# Side-chain changes in a minibinder against elongation factor P

A tyrosine, with its broad aromatic ring, marks the site studied here on elongation factor P from a Planctomycetota bacterium. The site consists mainly of β-strands, and the starting design, a helical minibinder of 66 residues, was modelled against them. All structures and effects described here were computed from predicted models, and none was measured.

Target sequence: MANVDTSELRNGIKVIFDRAPWIVLNVDFVKPGKGQAFYKIRVQNLLTGNSQEKTLRSGEKVEAADVTDADMSYLYADANGYVFMDKNTYDQITVPTKAVGDQKDFLLENMDVSVTLWNGEPIAVRLPNSVVMEIVYTEPAVKGDTQSRVMKPAKLATGAEVQVPIFVAQGDKITINTQSREYLGRAGK

Starting binder sequence: QEAELREELRRDVDEMLRERAGEPPLELMIPAVAIMRRKGLNDPNSPLTRRLHAIVKRQVLEFAAQ

Computed backbone of the complex, before any changes:
Amino acid sequence: MANVDTSELRNGIKVIFDRAPWIVLNVDFVKPGKGQAFYKIRVQNLLTGNSQEKTLRSGEKVEAADVTDADMSYLYADANGYVFMDKNTYDQITVPTKAVGDQKDFLLENMDVSVTLWNGEPIAVRLPNSVVMEIVYTEPAVKGDTQSRVMKPAKLATGAEVQVPIFVAQGDKITINTQSREYLGRAGK
Amino acid sequence: QEAELREELRRDVDEMLRERAGEPPLELMIPAVAIMRRKGLNDPNSPLTRRLHAIVKRQVLEFAAQ
């Protein structure tokens, strides 16, 4: 297994701590006037999403994690999970339902998705930051009040519910932040 | 059995490719995989699906290279 010297640590490096894969979010090198130099790093567990800070002595070795991201296209779901096709190799993989989680609410057929693999196994997906989706049900639009900040629920074809301004109508296409689930605006026709 | 399925698949994919001449490889592979699914080839871990997927992929990529 490859080792990473602390001098090689930078944002985005993937390493093993506690038998799990972590990504480095921030690296801070500290050289005190007396004593040995050290690194403070902020890392995020790729399986749980939890972050923590670690301190490493300068020159300490850390095991590299075999983590890759693959550009894929979403094909369909079945009983085993969500099936994607690699955009470069055209190989298909099944991502477990648990690894997709509530992101399924914004997953559209043929959507470009980044799939995170650890030792070749799919552990996470990342959707585009925003998605355009059609509203299949919401209360009738309130005309003439496009400045209102009043929100109402709206349903999407995936079964998801999001909050939209009251001037939005059933059948409208809207842009949604896939991470925050926030309405970003109406999409063009 | 498998030979009949392979020939039927080849013909359906070839017909789809002719309708989509000039499209990039990804845009050809998506409907090609859809054709495979309609013929019951929807388990990517099945040896039969893997063999036929490799044949379809070659057919698509050879067509796209023309």

Each trial altered the binder and was compared with the running best, initially the starting design.

## 1. Arg37→Trp + His53→Val

Binder Arg37, in helix 2, lay against target Tyr76, while His53, in helix 3, touched target Tyr90 and hydrogen-bonded to its backbone. For this pair of changes, predicted binding was far lower, and the variant could not be placed reliably on the target. Valine cannot make a side-chain hydrogen bond, and tryptophan lacks arginine's charge and flexibility, so either change could have been responsible.

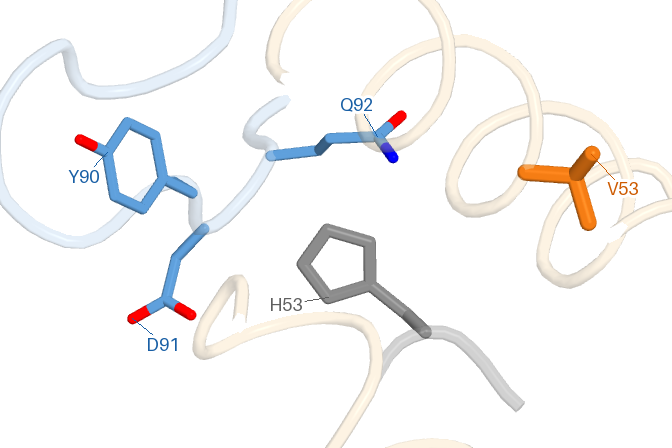
His53→Val, overlaid on the earlier design's pose near target Tyr90, Asp91 and Gln92, with the old side chain gray, the new one orange and target residues blue. The close-ups each come from a single predicted structure, whose polar contacts are dashed; the text goes by what most predictions agree on, which may be fewer bonds.

## 2. Pro25→Val

Binder Pro25, in helix 2, only grazed target Tyr90. Valine, when placed in the running best, shifted predicted binding favorably and was carried forward. It rested against Tyr90, probably offering the ring a better nonpolar surface. Elsewhere, binder Val33 and Pro44 gained contact with target Met85 and Val83, respectively, and binder His53 hydrogen-bonded to target Gln92.

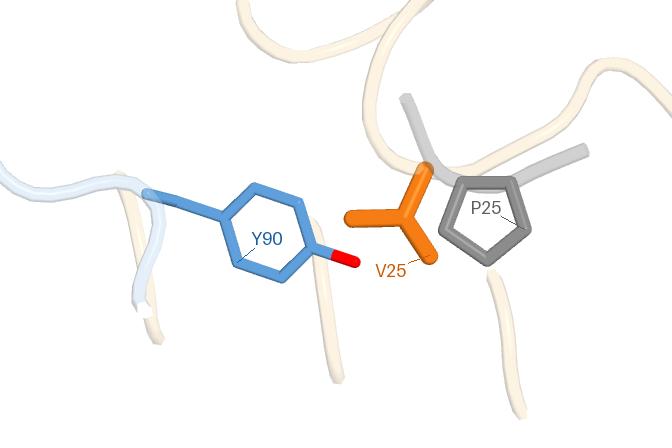
Pro25→Val beside target Tyr90.

## 3. Asn45→Gln

Binder Asn45, a loop residue, had no lasting contact with the target. In terms of predicted binding, glutamine was a step backward from the running best. It made no lasting contact either, so the contacts did not explain the loss.

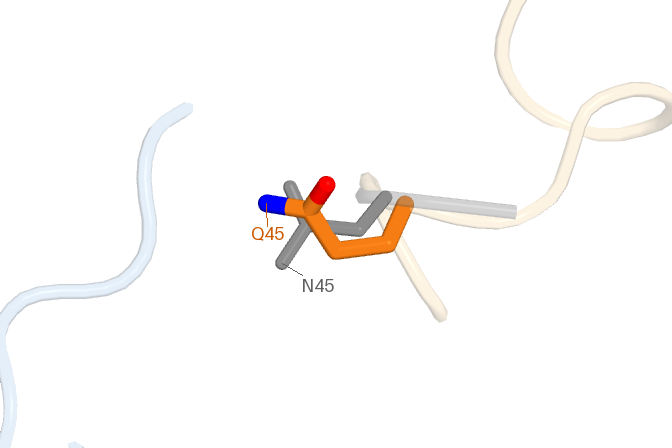
Asn45→Gln, with no target residue near enough to draw.

## 4. Gln1→Gly + His53→Tyr

Binder Gln1 had no persistent target contact, whereas His53 hydrogen-bonded to target Gln92 and the Tyr90 backbone. The modelled interaction between the target and this variant suffered. Tyr53 touched both residues and kept the backbone bond but lost the bond to Gln92, and binder Val33 lost contact with target Met85 and Gln92. The larger ring may have displaced helix 2, although a contribution from Gly1 could not be excluded.

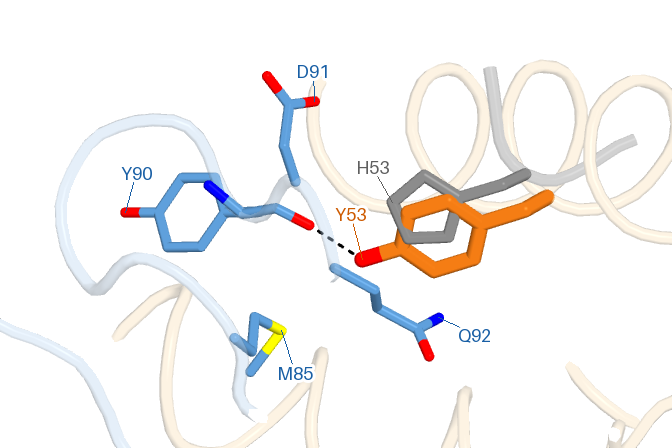
His53→Tyr among target Met85, Tyr90, Asp91 and Gln92.

## 5. Ile30→Pro + Pro44→Arg

Binder Ile30, in helix 2, lightly brushed target Ser73, Leu75, Met85 and Asn110, and Pro44, in the loop, sat against target Val83 and Gln92. Following these changes, the complex showed severely impaired predicted binding. Pro30 met Leu75 and Met85, Arg44 retained only Gln92, and binder His53 lost its bond to the target Tyr90 backbone. Proline may have distorted the helix, but its effect was not separated from that of arginine.

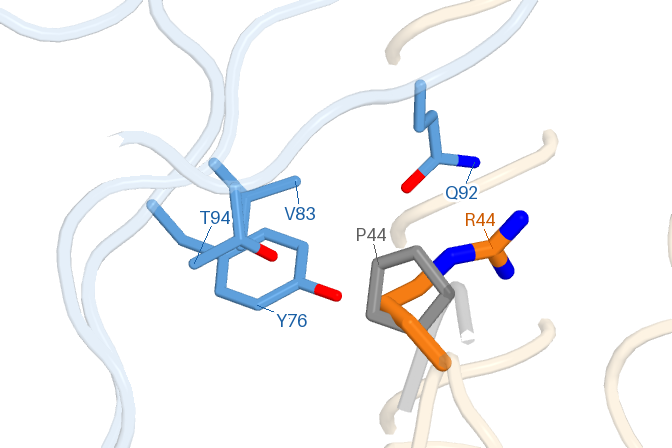
Pro44→Arg near target Tyr76, Val83, Gln92 and Thr94.

## 6. Ile30→Leu + Asn42→Thr

Binder Ile30 was still in marginal contact with the target patch around Met85, and the loop residue Asn42 only skimmed target Tyr76 and Asp78. The sequence containing both changes was predicted to bind more tightly and became the running best. Leu30 settled against target Met85 and Asn110, while Thr42 lay against Tyr76 and made a backbone hydrogen bond with it. Closer fit at these positions apparently outweighed binder Val33's loss of contact with target Met85 and Gln92.

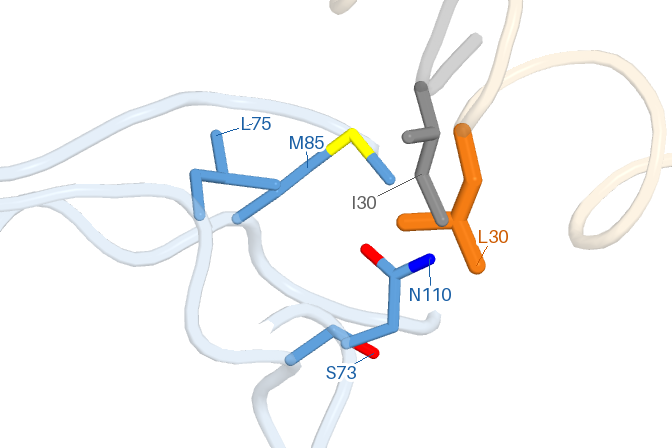
Ile30→Leu facing target Ser73, Leu75, Met85 and Asn110.

## 7. Thr42→Asn

Binder Thr42 held target Tyr76 through close contact and a backbone hydrogen bond. For the return to asparagine, predicted binding was lower. Asn42 made the same contacts, which left the difference unexplained, but this single change showed that threonine itself contributed in the model.

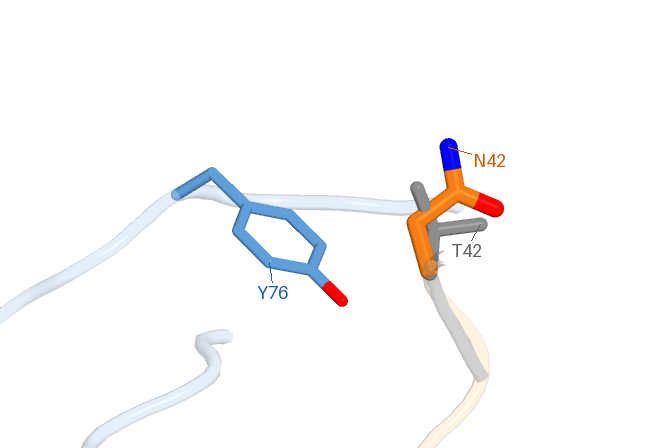
Thr42→Asn beside target Tyr76.

## 8. Val33→Ile + Arg37→Val

In helix 2, binder Val33 touched target Leu75, and Arg37 lay along target Tyr76. These changes shifted predicted binding very unfavorably, leaving no trustworthy model of the complex. Valine probably lacked the reach to cover Tyr76, and isoleucine may have crowded Leu75, but the two effects could not be distinguished.

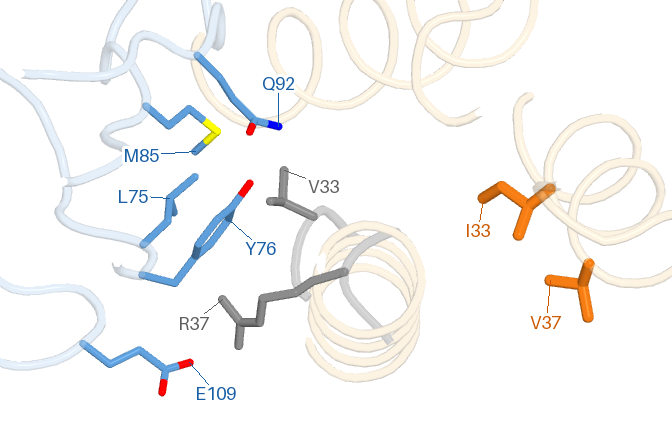
Val33→Ile + Arg37→Val, overlaid on the earlier design's pose near target Leu75, Tyr76, Met85, Gln92 and Glu109.

## 9. Leu30→Asp

Binder Leu30 nestled against target Met85 and Asn110. In terms of predicted binding, aspartate was a long step backward, and no dependable binding arrangement emerged. The likely reason was the cost of stripping water from a carboxylate to bury it beside methionine, without a compensating positive charge.

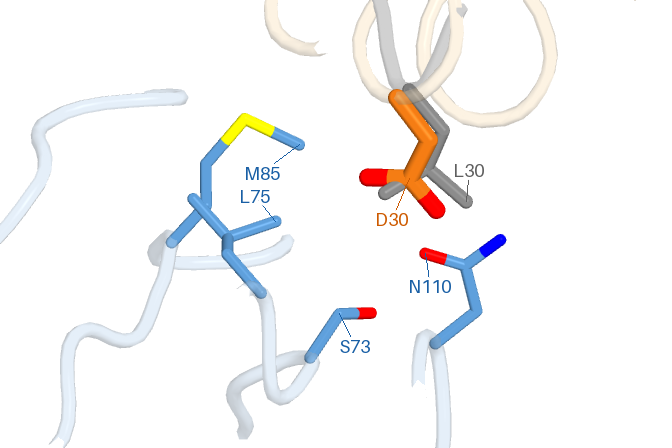
Leu30→Asp, overlaid on the earlier design's pose near target Ser73, Leu75, Met85 and Asn110.

## 10. Met29→Leu + Arg37→Gln

Binder Met29, in helix 2, bridged target Met85 and Tyr90, while Arg37 covered target Tyr76. The computed interaction suffered greatly, and the binder's position became uncertain. Branched leucine may have fitted poorly where flexible methionine had lain, or shorter, uncharged glutamine may have been an inadequate partner for the Tyr76 ring.

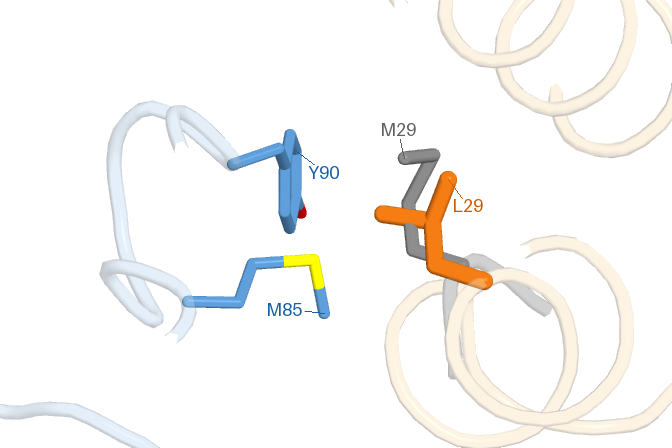
Met29→Leu near target Met85 and Tyr90.

## 11. Val25→Arg + Asp43→Asn

Binder Val25 rested on target Tyr90, and Asp43, in the loop, was at the edge of contact with target Tyr76. Following these changes, the complex showed improved predicted binding, and both were kept. The contacts offered no explanation: Arg25 and Asn43 only grazed their respective tyrosines, and binder Lys57 lost a salt bridge to target Asp91. Both changes made the binder less negative, which may have suited a site bearing acidic residues.

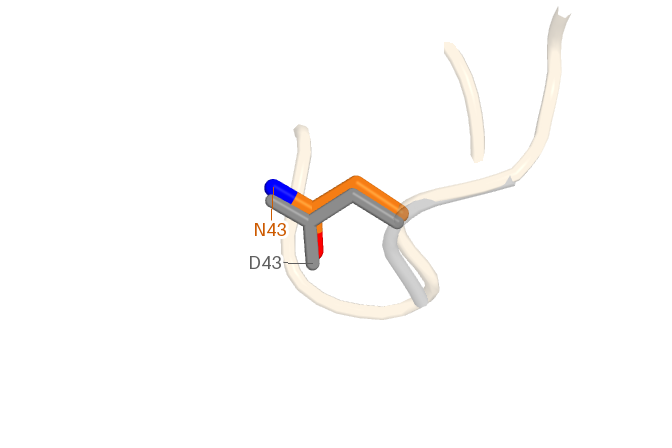
Asp43→Asn, with no target residue near enough to draw.

## 12. Ala34→Arg + Pro44→Ala

Binder Ala34, in helix 2, made no sustained target contact, and Pro44 touched target Gln92. This sequence was predicted to bind with essentially unchanged tightness and was not adopted. Arg34 formed a salt bridge with target Glu109, while Ala44 touched target Val83 and made a backbone hydrogen bond with target Asp78. Binder Arg25 and Leu26 gained contact with target Tyr90, and the Lys57 salt bridge returned, but binder Thr42 no longer rested on target Tyr76. Gains and losses may have balanced.

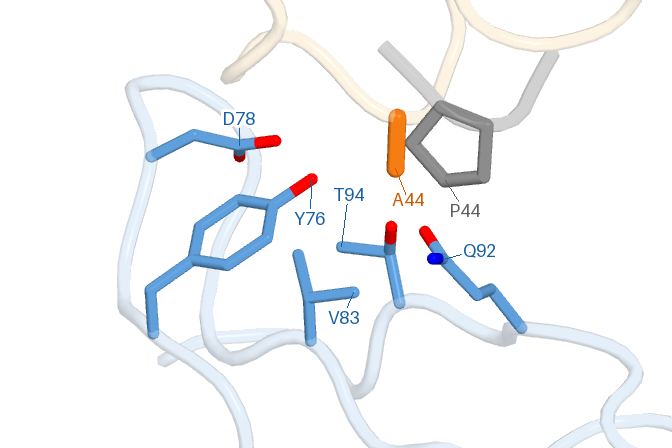
Pro44→Ala near target Tyr76, Asp78, Val83, Gln92 and Thr94.

## 13. Thr42→Asn

Binder Thr42, still touching and hydrogen-bonded to target Tyr76, was now replaced in the design carrying Arg25 and Asn43. Predicted binding was again lower, although asparagine preserved both interactions. The preference for threonine thus held in both backgrounds, perhaps reflecting an influence on loop shape.

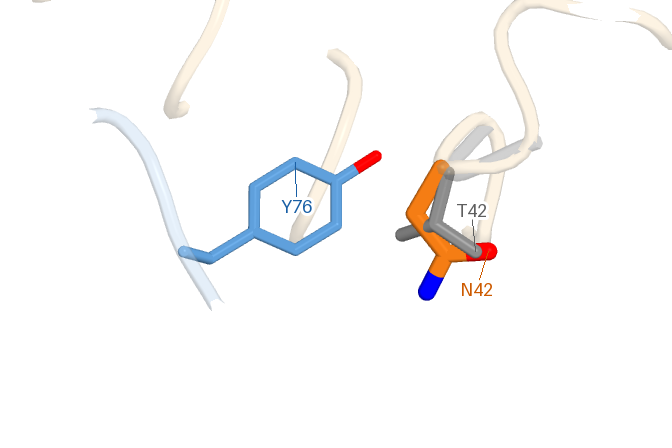
Thr42→Asn next to target Tyr76.

## 14. Arg25→Val + Pro44→Ala

Binder Arg25 made only glancing contact with target Tyr90, and Pro44 lay against target Gln92. These changes left predicted binding about where it was, and the running best stood. Val25 and Leu26 met Tyr90, Ala44 again engaged target Asp78 and Val83, and binder Asn43 and Asn45 hydrogen-bonded to target Asn80 and Thr94, respectively. Arginine therefore seemed dispensable at position 25, at least alongside Ala44.

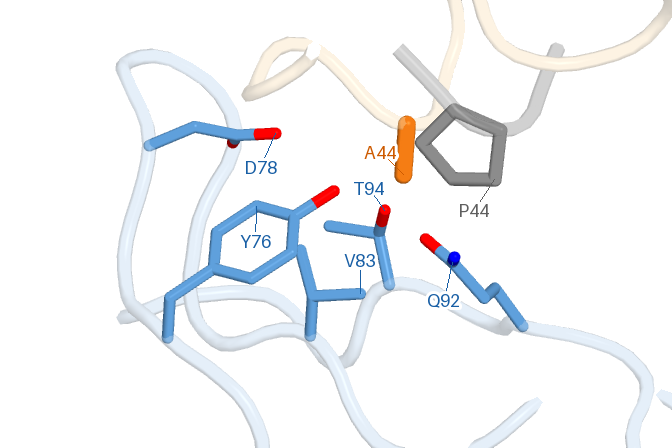
Pro44→Ala among target Tyr76, Asp78, Val83, Gln92 and Thr94.

## 15. Ala34→Arg

Binder Ala34, which did not engage the target, was here changed alone. In terms of predicted binding, arginine was neither a gain nor a loss, and it was not retained. The salt bridge to target Glu109 formed again, but an exposed ion pair may barely repay the cost of displacing water and ordering a long side chain.

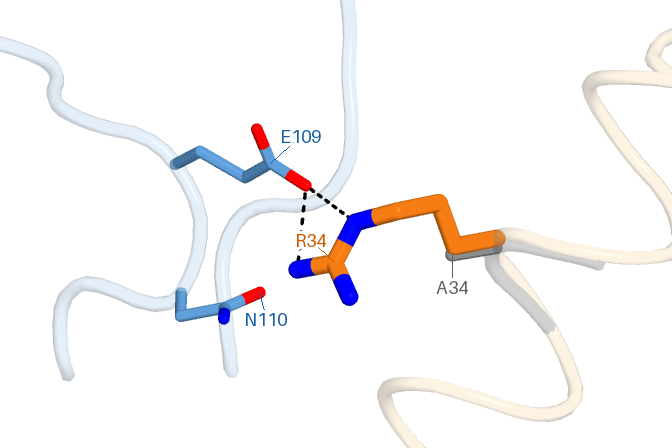
Ala34→Arg near target Glu109 and Asn110.

## 16. Leu30→Met + Thr42→Val

Binder Leu30 touched target Met85 and Asn110, and Thr42 adjoined target Tyr76. The modelled interaction suffered badly. Yet Met30 kept leucine's partners and also reached target Ser73 and Leu75, Val42 preserved threonine's contacts, and binder Lys57 paired with target Asp91. Methionine's greater flexibility or the missing threonine hydroxyl may have mattered, but the contacts revealed no cause.

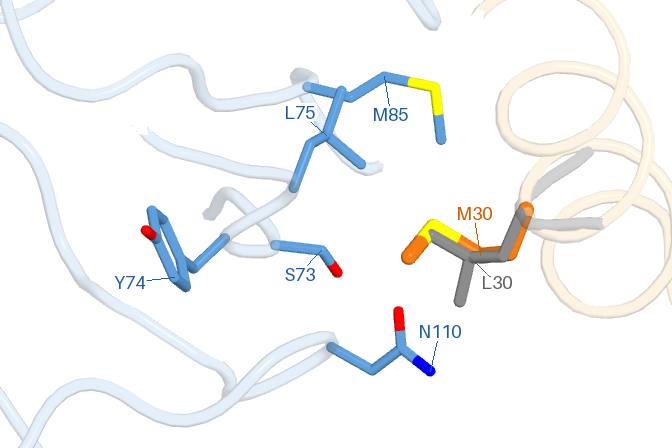
Leu30→Met facing target Ser73, Tyr74, Leu75, Met85 and Asn110.

## 17. Pro44→Ala + Asn45→Gln

In the binder loop, Pro44 touched target Gln92, and Asn45 had no regular partner. Following these changes, the complex showed about the same predicted binding, so neither was kept. Ala44 engaged target Asp78 and Val83, Gln45 touched and hydrogen-bonded to target Asn80, and binder Lys57 and Leu61 gained contacts with target Asp91 and Tyr90, respectively. Glutamine's earlier penalty was not evident, possibly because the altered loop now gave it a partner.

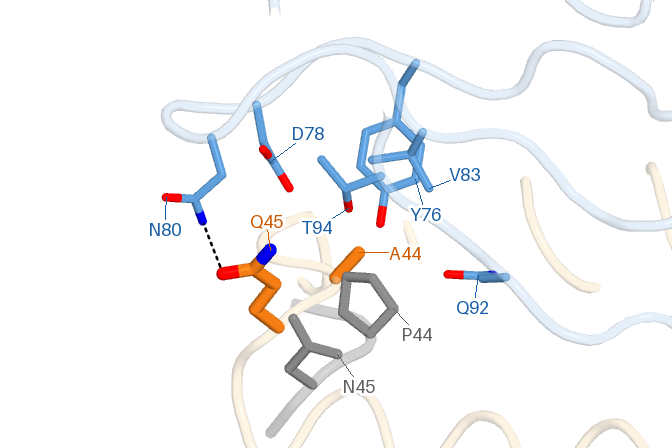
Pro44→Ala + Asn45→Gln near target Tyr76, Asp78, Asn80, Val83, Gln92 and Thr94.

## 18. Val33→Trp + Thr42→Trp

Binder Val33 fitted against target Leu75 and Met85, and Thr42 against target Tyr76. The sequence containing both tryptophans was predicted to bind far more loosely, with no credible placement on the target. One or both indole rings were probably too large for spaces occupied by compact side chains.

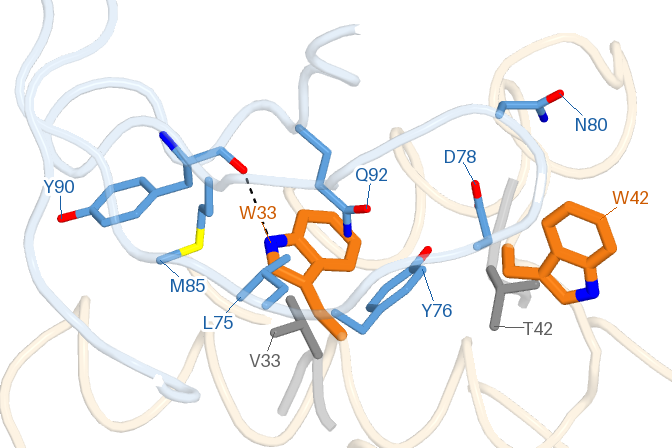
Val33→Trp + Thr42→Trp near target Leu75, Tyr76, Asp78, Asn80, Met85, Tyr90 and Gln92.

## What the target favors

The best design overall came from trial 11 and differed from the start by Pro25→Arg + Ile30→Leu + Asn42→Thr + Asp43→Asn. Its predicted binding was far better, and its interface was modelled with confidence.

Final binder sequence: QEAELREELRRDVDEMLRERAGEPRLELMLPAVAIMRRKGLTNPNSPLTRRLHAIVKRQVLEFAAQ

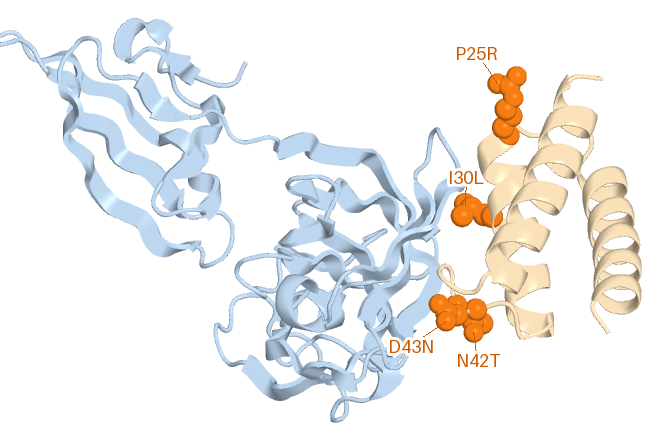
The final complex, with the target pale blue, the binder pale orange and side chains that differ from the start as orange spheres.

The predictions favored a nonpolar face on binder helix 2, with Met29, Leu30 and Val33 surrounding target Met85 and extending to Tyr90, Asn110 and Leu75, respectively. Binder Leu26 lay beside them against target Lys87. Target Tyr76 was held by binder Thr42, which was preferred to asparagine, and by Arg37, whose long, charged side chain also bonded to the target Leu75 backbone and paired with Glu109. From helix 3, the hydrogen-bond donors His53 and Lys57 reached the backbones of target Tyr90 and Thr89, respectively. Every variant replacing Met29, Val33, Arg37 or His53 fared worse, although each carried a second change.

The periphery was more permissive in the models, accepting valine or arginine at binder position 25, alanine or arginine at 34, and proline or alanine at 44, but added contacts there often brought no gain. The predictions argued most directly against aspartate at position 30 and, from paired changes, against proline or methionine there and bulky rings at 33 and 42. They favored closely fitting nonpolar side chains around target Met85, flanked by hydrogen bonds at its two tyrosines.